A methionine lay on a strand of the target, a BolA family transcriptional regulator, offering its flexible, nonpolar side chain in a site that mixed hydrophobic and charged residues. The binder was a 125-residue nanobody.

The target sequence was: MPHDPLPPTGPVAARLQQKLLAAFAPAEVIVQDDSAKHAGHAGAPAGGESHFSVVVISPQFEGLSRVDRQRRINTVLADELAGPVHALALMARTPAEVGG

The starting nanobody was: QVQLQESGGGLVQPGGSLRLSCAASGLTIYENAIGWFRQAPGKEREFVAMIIAFLDRTDYADSVKGRFTISRDNGKNTVYLQMDSLKPEDTAVYYCAASSSLRRGLTDPAKYSSWGQGTQVTVSS

This is the structural model for those sequences.
């Protein structure tokens, strides 16, 4: 496993990971819940799972601009972005861009 | 083009401290992994520390844990290595390096595609 082996930390994180793995197969996906870093700020709900950093590595991004990659990811995660996810940092790359 | 410039090396007595800087241009440290490696004469280049700023993750070689701290300033596009409680065995040329990979194996210098010229650290009484 060339990426973080840790499992998702909660049900929203698990749903993000499952949807991204399915949509961008074959894919490597990292979903990191950043909500603890935002605890006590306005807009940080109790219970966490509102702020995420996400990495998706997939050959499906070949030939796509950064904006188009973000649009595809946002489309896949539309329900979560309309609901529990308040902030999402995205990094979308091809296997070639990360060294194979 | 990617350039990495180390600074902050020098001569220090055992128990002393130094702070190394790695200023980057041609890439953003936020979007890359930045590692520090060192090489003593006659030895292979060895991993010291790394940071993946996007994920806010760090790792350290066992020999430096508790004594060295890697940090970053994204606004200055610079990574730092604070080295405390320095020992003679820390004497080496210290290199910063960058990798676009967020995969495991970032302790392996072969995963880093961009390298600085190095800065000498000498710990001697």

All structures and binding changes were computed rather than measured, reflecting how a structure prediction model rated each variant's interface. Numbering ran sequentially along each chain, not by an antibody scheme.

At the start, binder E31 in CDR1 rested against that methionine, target M91, and formed a salt bridge with target R66. In CDR2, F54 covered target S53, V55, A89, L90 and M91, L55 and R57 met target Q32, and D56 paired with target K37. In CDR3, S100 hydrogen-bonded to target R93 and E97, L102 touched target V55, and R103 paired with target E28.

The first mutant, L55N/R57Y, scored below the starting design. Asparagine kept the backbone hydrogen bond to target Q32 but lost leucine's contact with target I30. Tyrosine gave up arginine's hydrogen bond to Q32 and lay against target L6 and I30. This new packing apparently did not cover the losses, though either substitution could have been responsible.

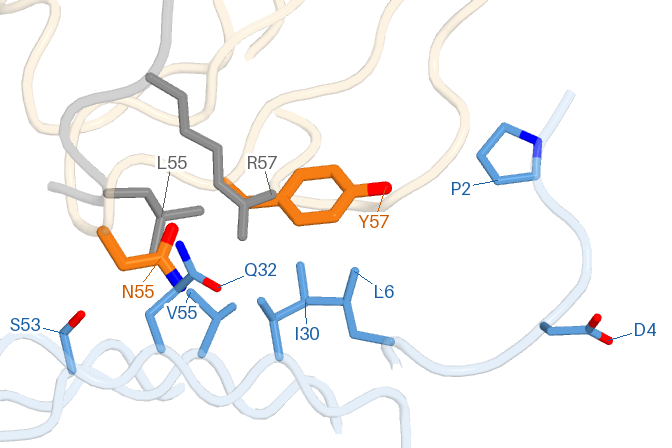
L55N/R57Y is shown near target L6, I30 and Q32, with old side chains gray, new ones orange and target residues blue. Throughout, dashed lines are the polar contacts of just the one model drawn; some don't hold up in repeat predictions, and the text doesn't count them.

With L102R/R104E, predicted binding was reduced. Binder L102 had packed against target V55, while R104 had only grazed the target's N-terminus. The mutant could not be placed with confidence, leaving no new contacts to interpret. A charge beside the nonpolar valine was one possible cause.

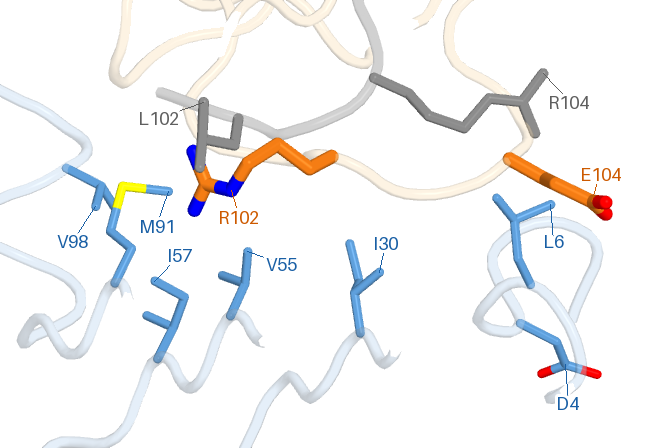
L102R/R104E is shown with target D4, L6, V55 and M91.

The predicted effect of F54W/R57K was negative. Tryptophan retained most of phenylalanine's partners but lost target S53, and lysine exchanged the hydrogen bond to target Q32 for contact with target L6. The larger ring may have fitted the strand surface less well, although its effect was not isolated.

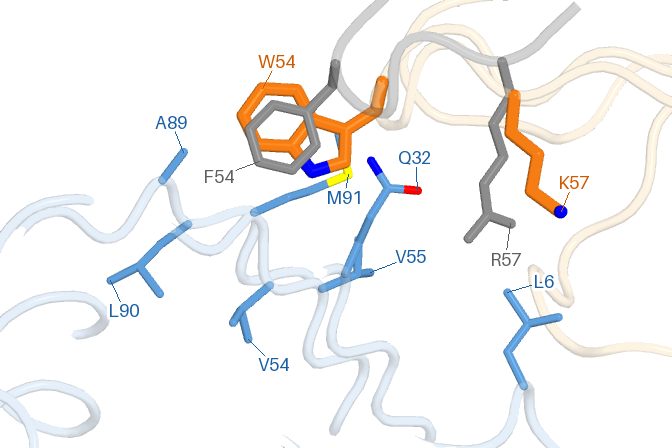
F54W/R57K is shown with target L6, Q32, V55 and M91.

D56I, in CDR2, reduced predicted binding. Isoleucine still touched target K37, but it could not replace aspartate's salt bridge. This single substitution suggested that the lysine was better served by an opposite charge than by nonpolar contact.

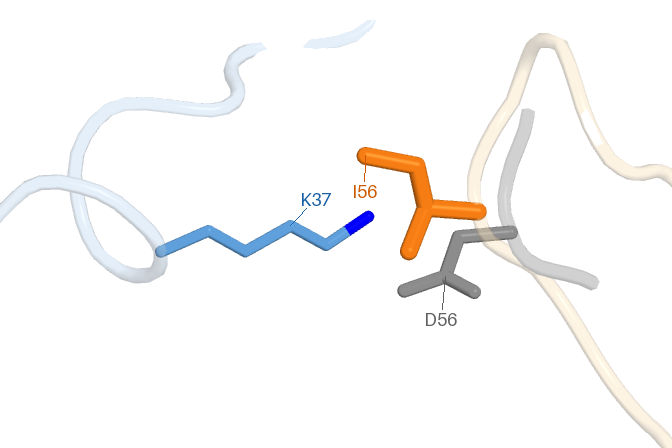
D56I is shown beside target K37.

L102F/G105P left predicted binding about unchanged, so the starting sequence remained the best design so far. Phenylalanine reached target I30 and M91 as well as V55, while binder position 105 made no lasting contact as either glycine or proline. A wider footprint did not by itself make a better design.

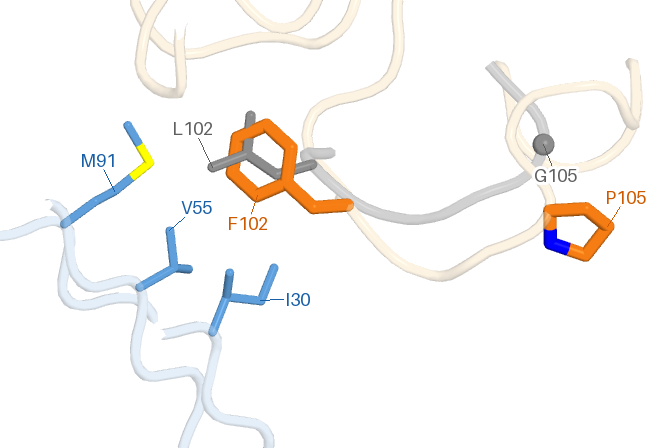
L102F/G105P is shown with target I30, V55 and M91.

A33T, in CDR1, improved predicted binding and was carried forward in the best design so far. Neither alanine nor threonine made steady contact with the target, so the contacts did not explain the gain. The branched side chain may have helped to position the neighbouring loops.

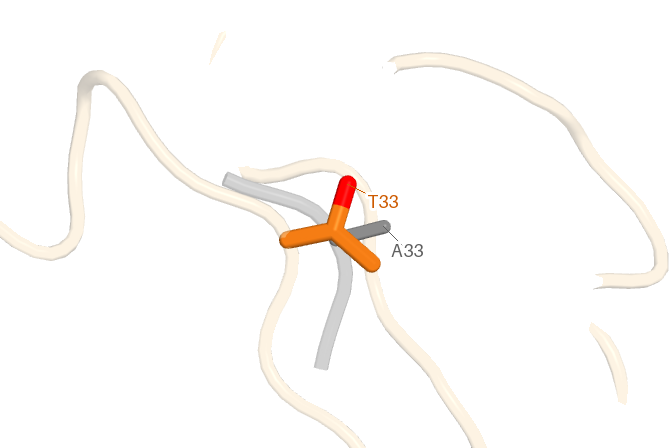
A33T is shown with no target residue close enough to be drawn.

On that background, E31I/S101H scored far below the best design so far. Isoleucine stayed against target M91 and made a backbone hydrogen bond to target R93, but the salt bridge to target R66 disappeared and the nanobody shifted. Histidine, like the serine before it, only brushed the target. The lost charge pair seemed the likelier cause, without being separately tested.

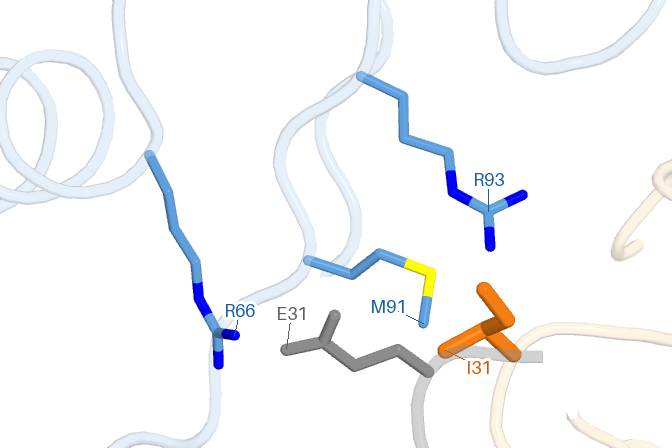
E31I is shown with target R66, M91 and R93.

L55V/R103K had a strongly negative predicted effect. The shorter valine kept target I30 and Q32 as neighbours but lost target V55 and the backbone hydrogen bond to Q32. Lysine formed a salt bridge with target E28, whereas arginine in the A33T design had engaged target M1 and H3. Binder R72 also came near the similarly charged target K37. Lost reach and charge repulsion may both have contributed.

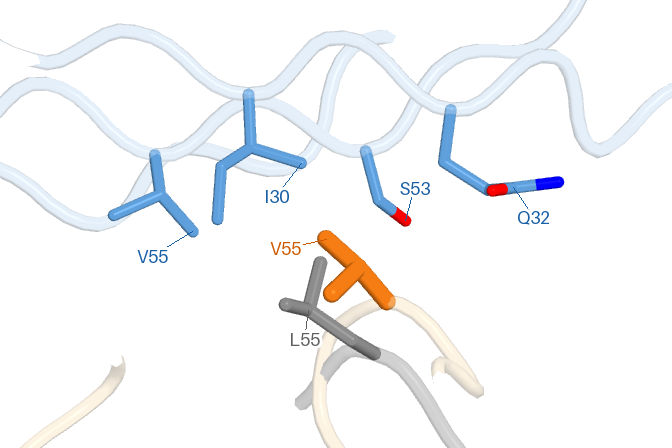
L55V is shown with target I30, Q32, S53 and V55.

The S101D mutant scored about level with the best design so far and was not kept. Aspartate settled against target V98, which serine had only skimmed. Elsewhere, binder R103 gained target I57 while binder L102 lost target V55, so gains and losses may have cancelled.

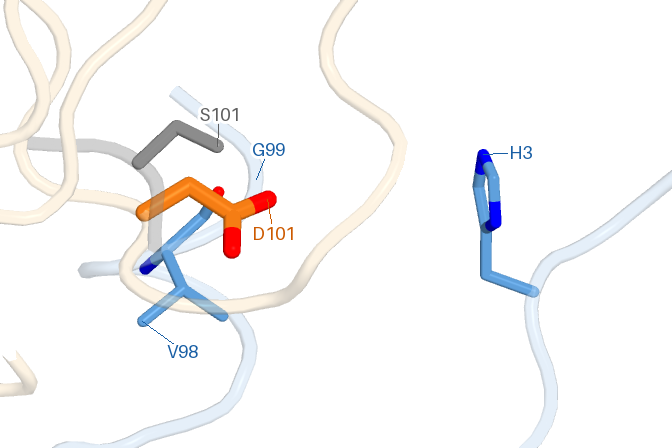
S101D is shown with target H3, V98 and G99.

Predicted binding fell sharply with R57V/L102S. Arginine had contacted target L6 and hydrogen-bonded to target D4 and Q32, whereas valine scarcely reached Q32. Serine kept target V55 but lost M91, and the nanobody moved. A small polar side chain probably suited this hydrophobic patch poorly, though the two substitutions could not be separated.

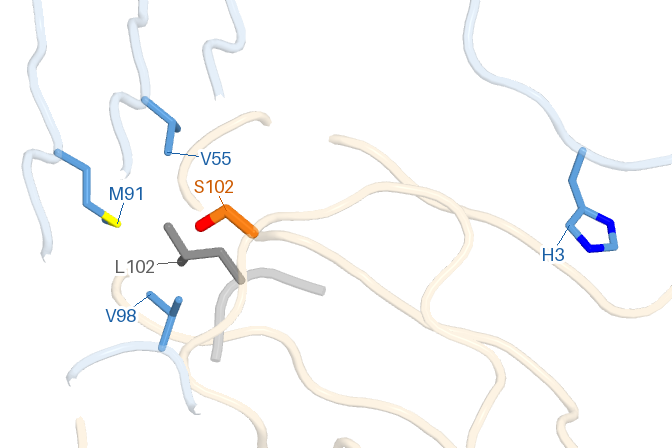
L102S is shown with target H3, V55, M91 and V98.

E31W/L55Y greatly reduced predicted binding, and no reliable arrangement of the complex emerged. The substitutions removed both the glutamate that paired with target R66 and the leucine that lay across target I30, Q32 and V55. Two bulky rings may have been hard to accommodate in their place.

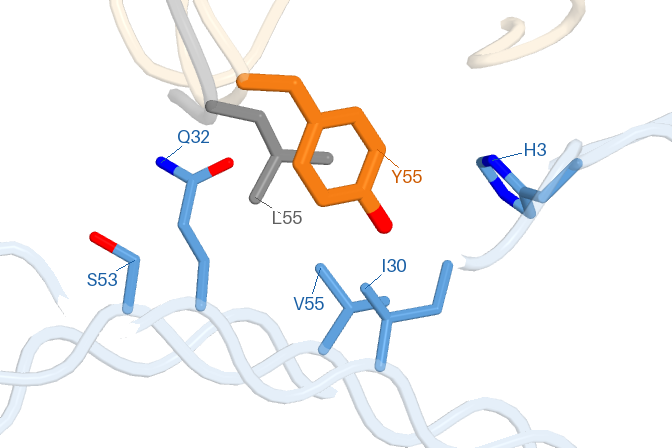
L55Y is shown with target I30, Q32, S53 and V55.

L55N/L102F scored far below the best design so far. Asparagine preserved the backbone hydrogen bond to target Q32 but lost target I30 and V55, while phenylalanine kept the same partners as binder L102. Since L102F had been tolerated in an earlier pair, suspicion fell mainly on the loss of nonpolar packing at binder position 55.

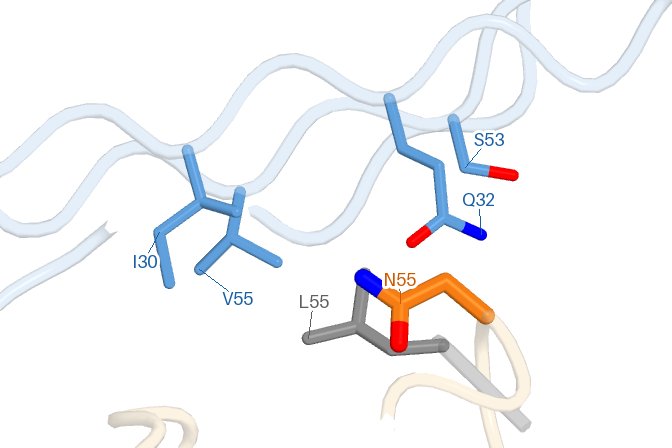
L55N is shown with target I30, Q32, S53 and V55.

For S100A/S101D the predicted effect was positive, and both substitutions joined A33T in the best design so far. Alanine gave up serine's hydrogen bond to the backbone of target E97, and aspartate again leaned on target V98. Binder Y30 gained contact with target M91, and binder R103 with target I57. Because S101D alone had been neutral, the gain appeared to require S100A, by itself or together with the aspartate. Releasing a hydrogen bond may have let CDR3 settle more favorably.

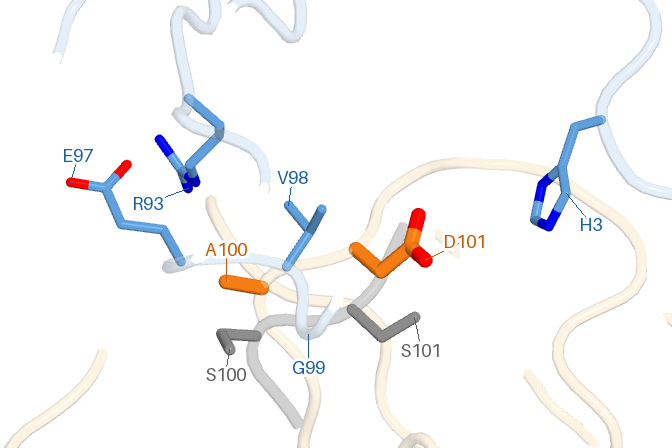
S100A/S101D is shown with target H3, R93, E97 and V98.

F54I caused a large drop in predicted binding. Phenylalanine had spanned target S53, V55, A89, L90 and M91, but isoleucine reached only M91. Binder Y30 and R103 also lost packing contacts. The broad, flat ring seemed to seat the wider interface, something hydrophobic character alone could not do.

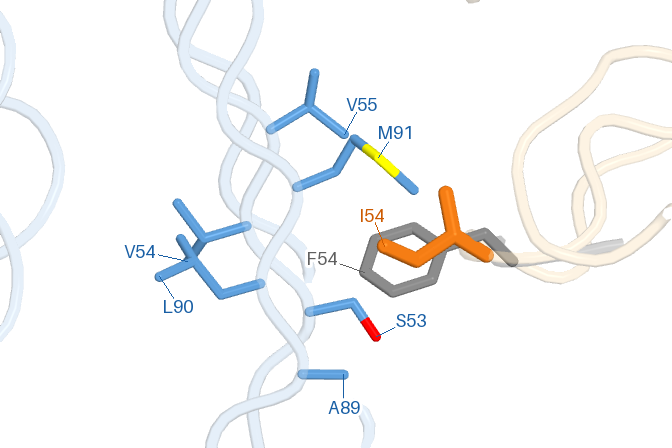
F54I is shown with target S53, V55, A89, L90 and M91.

R57L/L102P scored above the best design so far, and both substitutions were carried forward. Leucine lost arginine's hydrogen bond to target Q32, and binder Y30 and E31 eased away from target M91. Proline, however, kept target V55 and M91 and added target I57 and V98. Its compact ring plausibly fitted this nonpolar patch while stiffening CDR3, although the credit belonged to the pair.

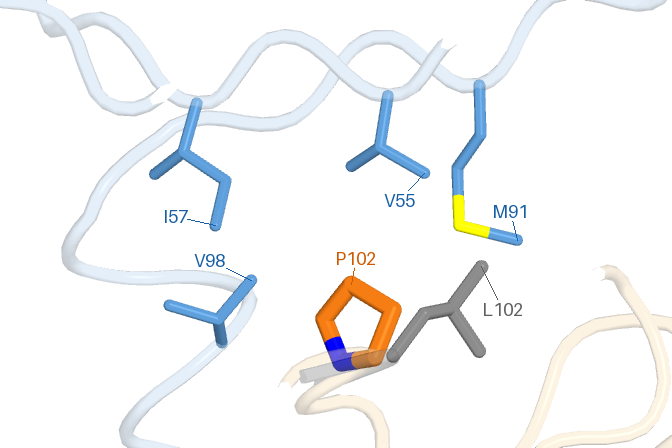
L102P is shown with target V55, I57, M91 and V98.

The predicted effect of F54R/L57T was strongly negative. Arginine retained only target M91 from phenylalanine's footprint and brought a positive charge close to target R66. Threonine restored a hydrogen bond to target Q32, but binder L55 lost target V55. As with F54I, removal of the ring was the likely problem, perhaps worsened by repulsion.

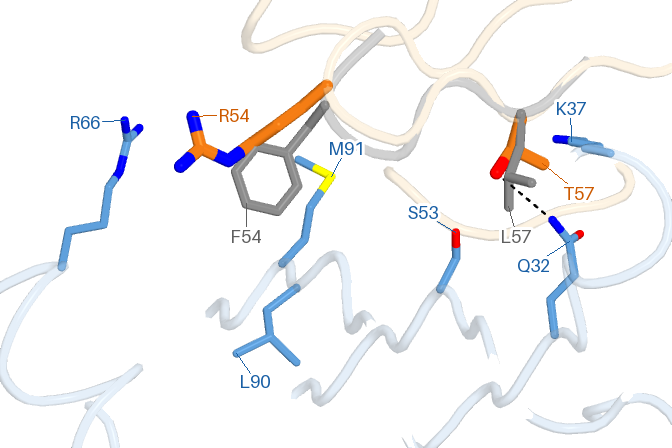
F54R/L57T is shown with target Q32, R66 and M91, with the old binder laid onto the new pose.

With Y30P, predicted binding was essentially unchanged, and the substitution was not kept. Tyrosine had made only glancing contact with target A89 and M91, and proline did likewise with M91. This CDR1 side chain appeared to contribute little in this background.

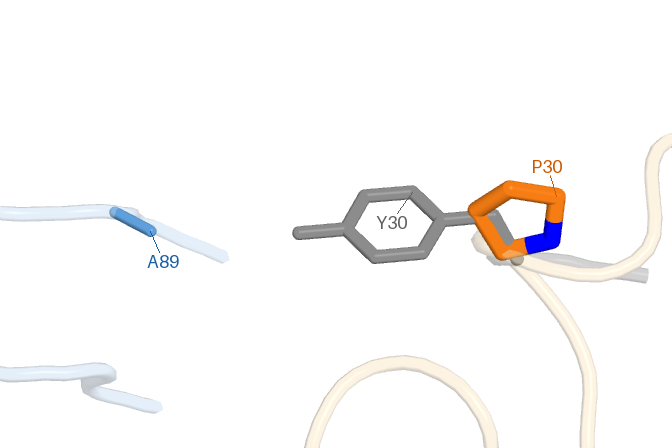
Y30P is shown beside target A89.

The best design overall was A33T/R57L/S100A/S101D/L102P. Its interface was confidently modelled, and its predicted binding was far better than that of the starting nanobody.

Its sequence was: QVQLQESGGGLVQPGGSLRLSCAASGLTIYENTIGWFRQAPGKEREFVAMIIAFLDLTDYADSVKGRFTISRDNGKNTVYLQMDSLKPEDTAVYYCAASADPRRGLTDPAKYSSWGQGTQVTVSS

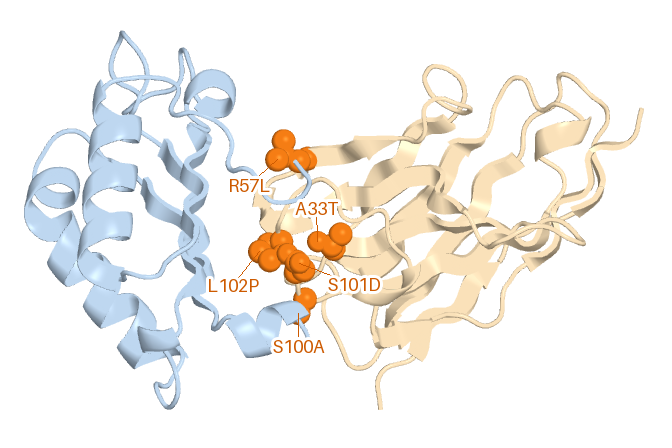
The whole final complex is shown with the target pale blue, the binder pale orange and the side chains that differ from the start as orange spheres.

Taken together, the predictions favored a binder that covered the target's strands with well-fitted nonpolar side chains. Those were phenylalanine at 54 over target S53, V55 and A89 to M91, leucine at 55 across target I30, Q32 and V55, and proline at 102, introduced with leucine at 57, against target V55, I57, M91 and V98. Around this centre they favored complementary charges, with binder E31 facing target R66, binder D56 facing target K37 and binder R103 facing target E28, though only D56 was tested alone. They also favored threonine at 33 and alanine at 100 beside aspartate at 101, while the side-chain hydrogen bonds from binder positions 57 and 100 appeared dispensable.

The changes to avoid, by the same predictions, were replacing the phenyl ring at binder position 54 and trading the acid at 56 for a hydrophobic residue. On the less direct evidence of paired substitutions, so were removing the acid at 31, putting a shorter, polar or bulky residue at 55, and placing a polar or charged one at 102.